# Side-chain changes in a minibinder against a Saponaria officinalis phosphotransfer protein

## The starting design

The starting design was a 64-residue minibinder that laid its second and third helices against a helical surface of a histidine-containing phosphotransfer protein from Saponaria officinalis. All structures and binding effects described here were predicted by computation, not measured.

Target sequence: MAAGSKESLLRTMDAIITELEQEGLINKYFRLSSQLKEVNGPYFFANLLLTFISDTHNALMEIAKLLDEEFVNFDALDQIAIKLKGSASCIGLVCISRACANLRCGIDVKSHIGCIQAKNEIQHEFGRIHARLDAITQLEQQLILN

Starting binder sequence: MANFAKRVIEFIKEKGMDPEIQDLILSWASLVDEEEEEDEEISEDEALELLEDAFSFFSSFLNQ

This is the structural model for those sequences.
Amino acid sequence: MAAGSKESLLRTMDAIITELEQEGLINKYFRLSSQLKEVNGPYFFANLLLTFISDTHNALMEIAKLLDEEFVNFDALDQIAIKLKGSASCIGLVCISRACANLRCGIDVKSHIGCIQAKNEIQHEFGRIHARLDAITQLEQQLILN
Amino acid sequence: MANFAKRVIEFIKEKGMDPEIQDLILSWASLVDEEEEEDEEISEDEALELLEDAFSFFSSFLNQ
């Protein structure tokens, strides 16, 4: 791919990220995390995003299963919430991180309704960014082919 | 900031982590430290939470 094509990919990626920033869905740690490919290799950030997307999907499935049990295992639920909150915070996905914190609040008081509401919030916030994370991942992979 | 860099070093010593995870945290923390020089200084509690979040994520990511 030509240098102009690489510039076009970078501009497209920057536009998506800027939109997410303006919507308040990501903070400065998103761009900082993307810079880790400069030290850890060109596939690093794409793999980070793919891991997060997969982990979030699996977490939502496990949270739903735990909350559907007759007796909720709040300790197991909290282990999932901690891990998901950590990954969202580290890469700057502020709305997902906040939703995970809300799930932990529900866990602390053992509120089944509170946990269900927080799970739905995580699912909603993930739904708001999922397609754009996919787009960024694909753009990162296309930049490697140049 | 010198204060954030000191907290990172103390965090690494306290956690006792594999060199690969340590290197990734140091790389990420270096970028955060440069950004914080341009912005308002983060609090001690915020710095600790950030480092715990990074440790949890990078440990999971690298061990997959």

On binder helix 2, L24 rested on the target's F44, W28 on its L36 and C90, L31 on its L32, Q35 and L36, and V32 on its Y29. On helix 3, L50 also met the target's Y29, while F57, F58 and F61 covered a largely nonpolar patch that included the target's F44, L48, C90 and I91. Binder E36 formed a salt bridge with the target's K28, and binder E49 and D53 did so with its K85.

Each mutant was made from the running best, initially this design, and compared with it. Changes always refer to binder residues.

## L50F/F58L

The L50F/F58L variant's affinity for the target was estimated to be far lower than that of the running best. In helix 3, L50 had lain against the target's Y29 and F58 against its C90. The mutant could not be placed reliably, so crowding by the added ring could not be distinguished from loss of the removed one. Neither change was kept.

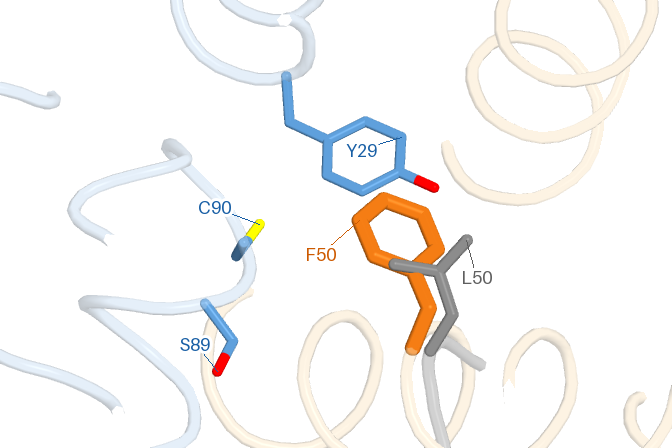
Binder change L50F near target Y29, S89 and C90, with the old side chain in gray, the new one in orange and target residues in blue, as in all close-ups. Throughout, dashed lines are the polar contacts of just the one model drawn; the text follows the consensus of the predictions, so the two can differ.

## V32L

Modelled with the target, the V32L variant was seemingly a weaker binder and was set aside. V32, in helix 2, had touched the ring of the target's Y29, whereas the mutant had no dependable binding mode. Leucine is also nonpolar but reaches farther, which suggested that room here was limited.

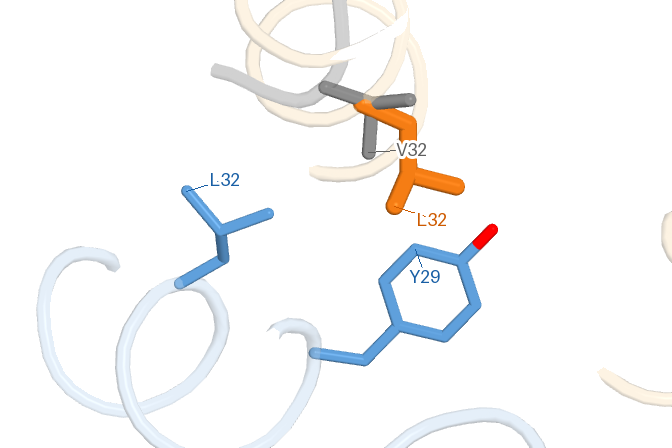
V32L beside target Y29 and L32.

## L50A

L50A in the binder was expected to lower affinity for the target, and leucine was retained. The mutant's position on the target was uncertain. Alanine's methyl group probably could not replace the nonpolar surface that L50 had offered the target's Y29.

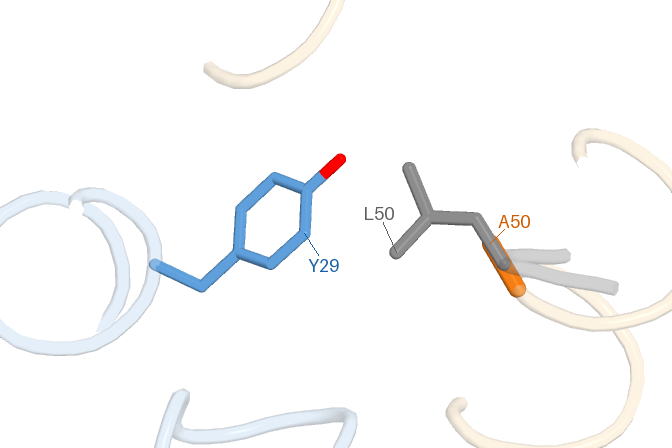
L50A beside target Y29.

## V32F/F57Y

Engineered into the running best, V32F/F57Y was predicted to loosen binding and was not carried forward. V32 had met the target's Y29, and F57, in helix 3, had nestled among its L48, S87, C90 and I91. No trustworthy complex emerged. Extra bulk at 32 or a hydroxyl in the mostly nonpolar surroundings of 57 could each have been responsible.

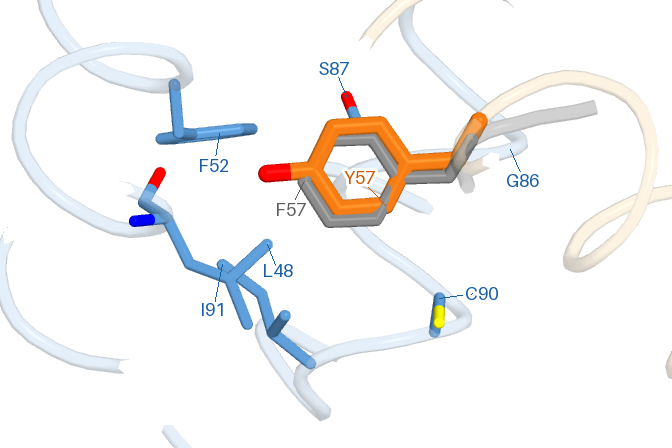
F57Y among target L48, F52, S87, C90 and I91.

## E36Q/E49S

The E36Q/E49S variant's affinity was estimated to be close to that of the running best, which stayed in place. The salt bridges from E36 to the target's K28 and from E49 to its K85 disappeared, and neither neutral replacement found a lasting partner. These ion pairs apparently added little, as is common where water competes for the charges.

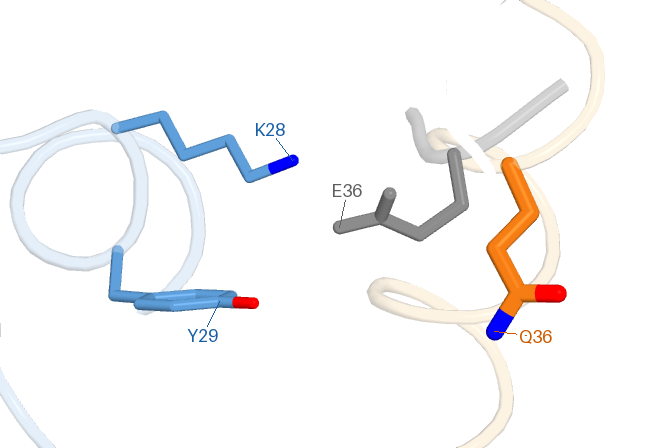
E36Q near target K28 and Y29.

## L24F/W28V

In the models, the L24F/W28V variant was seemingly a much weaker binder, and it was dropped. In helix 2, L24 had contacted the target's F44, and W28 had spanned its L36 and C90. The mutant lacked a well-defined placement. Valine could have left a gap where the indole had been, and phenylalanine could have fitted poorly at 24, but the effects were not separated.

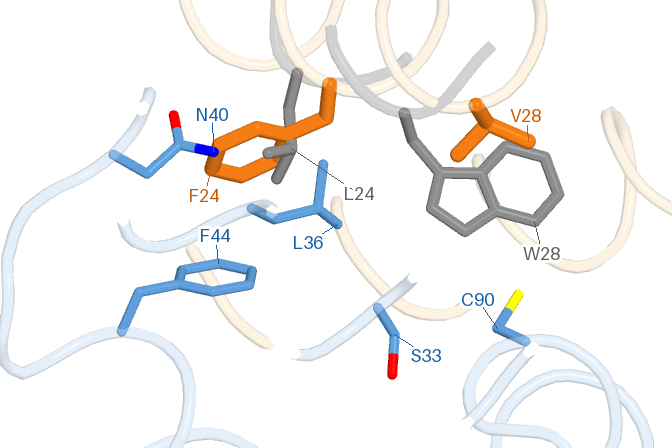
L24F and W28V with target L36, N40, F44 and C90.

## L24E/F61K

L24E/F61K was expected to lower affinity sharply, and neither change was adopted. Both put charges where nonpolar side chains had met the target's F44, and F61 had also covered the target's N47, L48 and T51. The complex could not be modelled with confidence. The cost of stripping water from a charge on this surface was a plausible cause at either position.

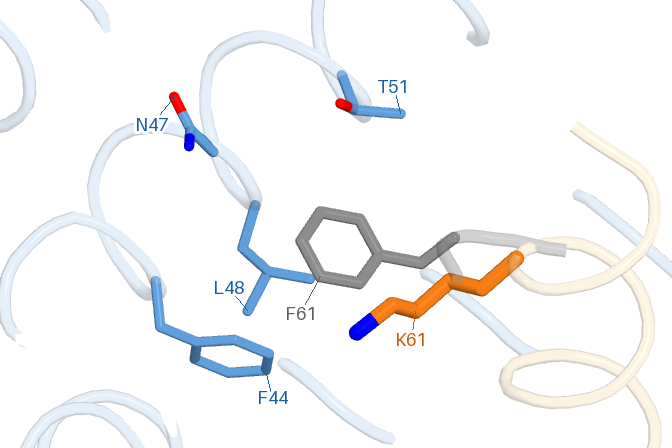
F61K near target F44, N47, L48 and T51.

## L31W/F57Y

Introduced into the running best, L31W/F57Y was predicted to loosen binding greatly and was discarded. L31 had lain along the target's L32, Q35 and L36, and F57 within the pocket by its L48 and I91. The mutant had no reliable orientation. This second loss involving F57Y cast suspicion on tyrosine, although the bulky tryptophan might have contributed as much or more.

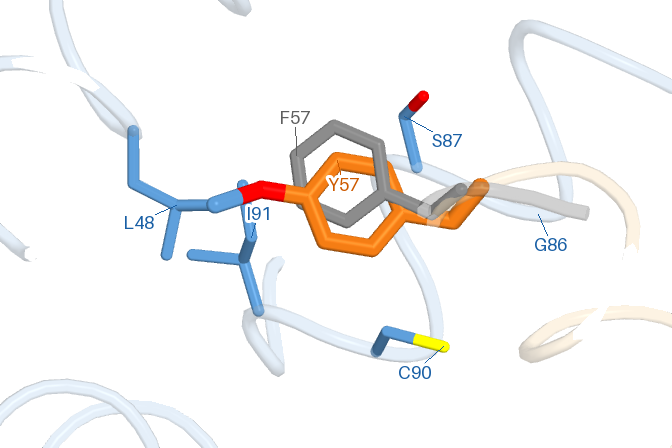
F57Y among target L48, G86, S87, C90 and I91.

## L24Y/F57H

The L24Y/F57H variant's affinity was estimated to be far below that of the running best, and the pair was abandoned. Tyrosine brought a large ring to the site facing the target's F44, while histidine offered a smaller, more polar ring to its L48, C90 and I91. Either might have disrupted packing, and no credible arrangement was obtained to tell which.

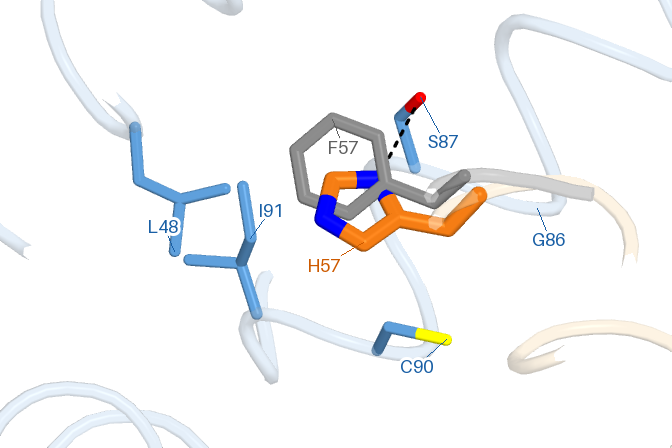
F57H among target L48, S87, C90 and I91.

## S60N

Modelled in complex with the target, the S60N variant was seemingly no different as a binder, and the running best was unchanged. Near the end of helix 3, S60 had formed a hydrogen bond with the target's K83, whereas N60 formed one with its D55. The exchange of one polar partner for another appeared to be an even trade.

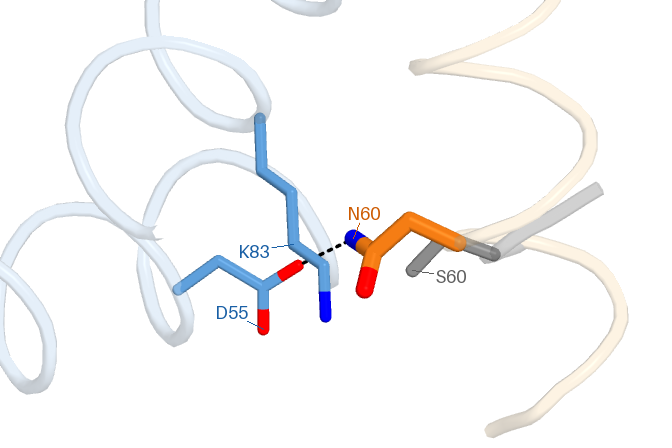
S60N with target D55 and K83.

## W28Y/S60N

W28Y/S60N was expected to raise affinity, and this mutant became the running best. Y28 preserved tryptophan's packing against the target's L36 and C90 and added a hydrogen bond to the backbone of that cysteine. N60 again bonded to the target's D55, while binder E35 lost touch with its K28.

Because S60N alone had made little difference, W28Y was the likelier source of the gain. Tyrosine seemed to suit this site by combining a ring for the nonpolar surface with a hydroxyl able to reach the main chain.

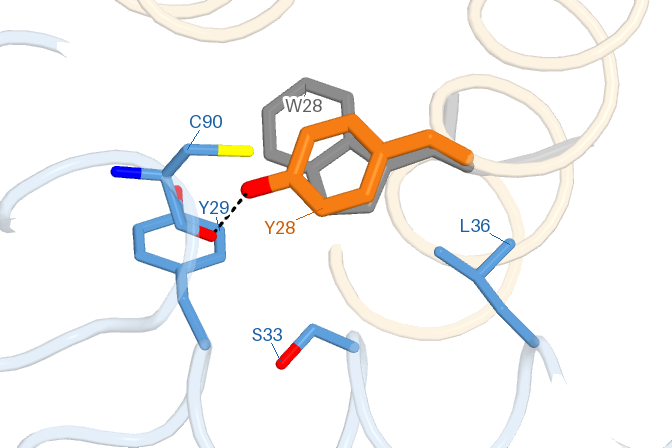
W28Y with target Y29, S33, L36 and C90.

## L31K/E35L

Engineered into the running best, L31K/E35L was predicted to tighten binding, and both helix 2 changes were carried forward. K31 still lay along the target's L32 and Q35, gave up contact with its L36 and formed a salt bridge with its E38. L35 packed against the target's K28 as well as the L32 that glutamate had touched.

Elsewhere, binder L24 and S27 engaged the target's N40, and Y28 reached its L32. The contacts of binder V32 with target Y29, D53 with target K85 and F58 with target L36 were lost. Lysine's hydrocarbon stem and charged tip plausibly suited a partly polar edge, and leucine the nonpolar surface nearby, but neither change could be credited alone.

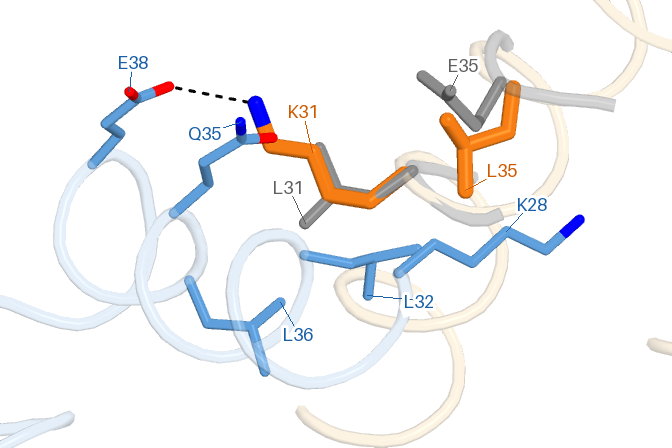
L31K and E35L with target K28, L32, Q35, L36 and E38.

## L24F

The L24F variant's affinity was estimated to be far lower than that of the running best, so leucine stayed. F24 touched the target's N40 and F44, just as L24 had. However, binder S27 lost its hydrogen bond to the target's N40, and F57 and F58 lost contact with its F52 and L48, respectively. Meanwhile binder V32 and L35 gained contact with the target's Y29, and E36 paired with its K28. The ring may have shifted the binder, disturbing packing well beyond position 24.

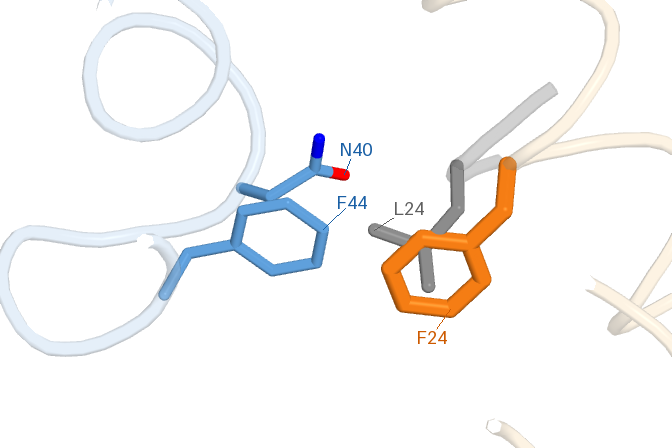
L24F beside target N40 and F44.

## Y28E/A54R

As modelled, the Y28E/A54R variant was seemingly a far weaker binder and was not kept. Y28 had covered the target's L32, L36 and C90 and bonded to the backbone there, while A54, in helix 3, had only grazed the same cysteine. No convincing complex was found. Losing the ring, burying charge or forcing arginine into a small space could each have accounted for this.

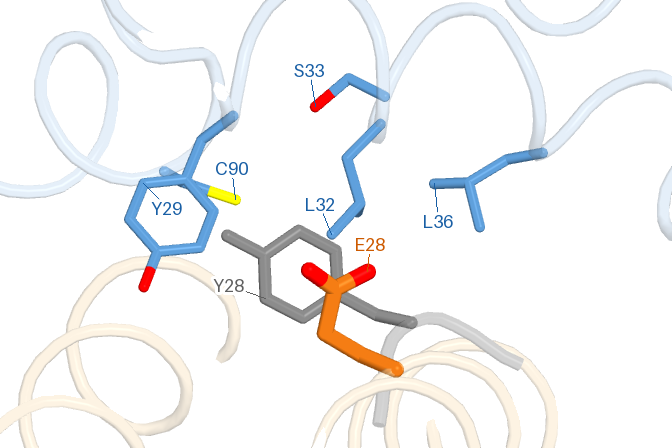
Y28E, with the variant superimposed on the earlier design's pose, near target Y29, L32, L36 and C90.

## L24I

L24I was expected to raise affinity, and the mutant became the running best. Like leucine, isoleucine contacted the target's N40 and F44. Binder V32 and L35 gained contact with the target's Y29, and E36 paired with its K28, while the contacts of L35 with target L32, E49 with target K85 and F58 with target C90 lapsed.

The same gains had accompanied L24F, so they did not explain the improvement. A compact aliphatic side chain branched nearer the backbone may simply have fitted better.

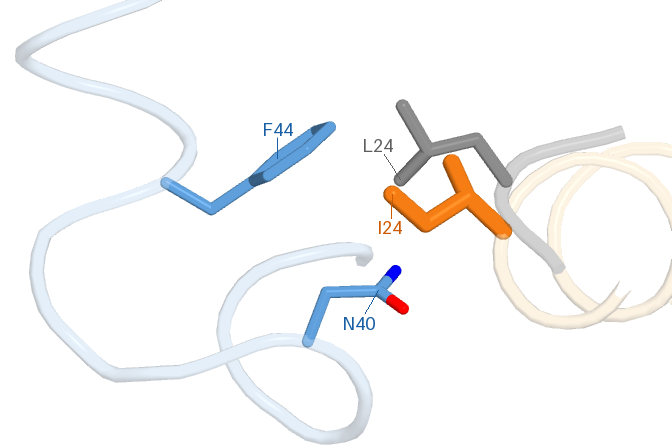
L24I beside target N40 and F44.

## F57L

Placed in the running best, F57L was predicted to loosen binding greatly, and phenylalanine was retained. Leucine still met the target's L48, S87 and C90 but no longer reached its T51, F52 or I91. A new contact between binder F58 and the target's F44 evidently did not compensate. Together with the tyrosine and histidine mutants, this suggested that the pocket favored a full-sized, wholly nonpolar ring.

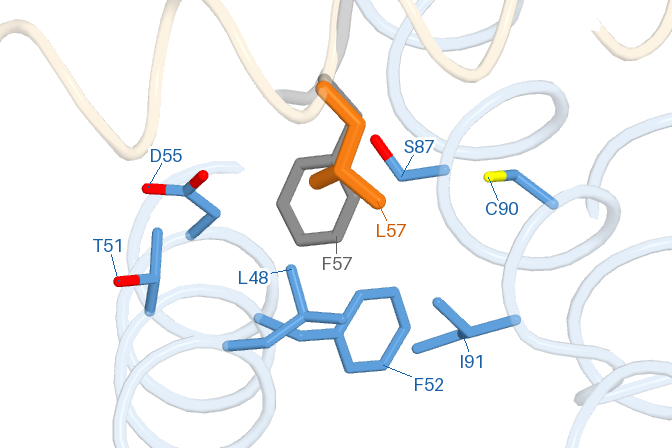
F57L among target L48, T51, F52, S87, C90 and I91.

## D53F

The D53F variant's affinity was estimated to be far lower than that of the running best, and the change was rejected. In helix 3, D53 had rested on the target's G86, and F53 touched both that glycine and the target's S89. Binder E49, F58 and N60 gained contacts with the target's K85, F44 and K83, respectively, while I24, L35 and E41 lost theirs with its N40, Y29 and K28. These exchanges did not clearly explain so large a drop, though a bulky ring may have sat poorly on this rather polar stretch.

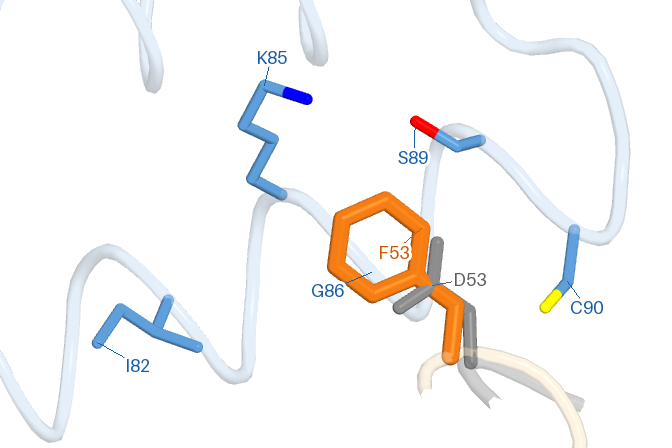
D53F near target K85, G86, S89 and C90.

## The resulting design

The best design overall carried L24I/W28Y/L31K/E35L/S60N. It was predicted to bind far better than the starting design, with a confidently modelled interface.

Final binder sequence: MANFAKRVIEFIKEKGMDPEIQDIILSYASKVDELEEEDEEISEDEALELLEDAFSFFSNFLNQ

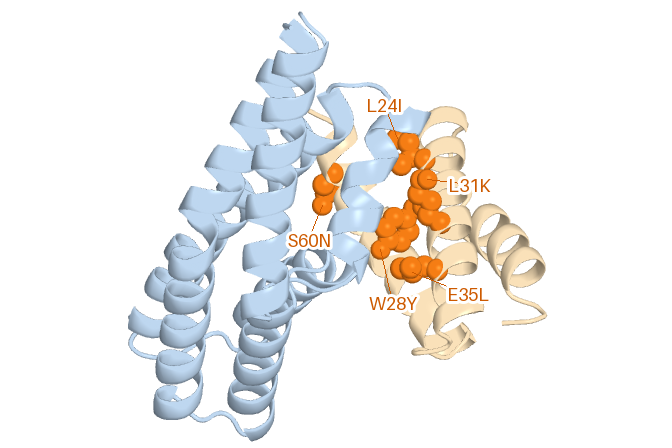
The whole final complex, with the target in pale blue, the binder in pale orange and side chains that differ from the start as orange spheres.

## What the target favors

The predictions favored a nonpolar core centered on binder F57, which filled the pocket formed by the target's L48, T51, F52, S87, C90 and I91. Binder F58 and F61 flanked it, although neither was changed alone. Tyrosine was favored at 28, packing on the target's L32, L36 and C90 and bonding to the C90 backbone. Isoleucine was preferred at 24, against the target's N40 and F44, and valine at 32 and leucine at 50 suited its Y29.

Lysine at 31 and leucine at 35 were favored as a pair, though the salt bridge to the target's E38 did not persist in the final model. Polar contacts from binder positions 36, 49 and 60 appeared negotiable.

The predictions argued against phenylalanine at 24 or 53, leucine at 32 or 57, and alanine at 50. Less directly, because the evidence came from paired changes, they also disfavored charges at 24, 28, 54 and 61 and polar rings at 57.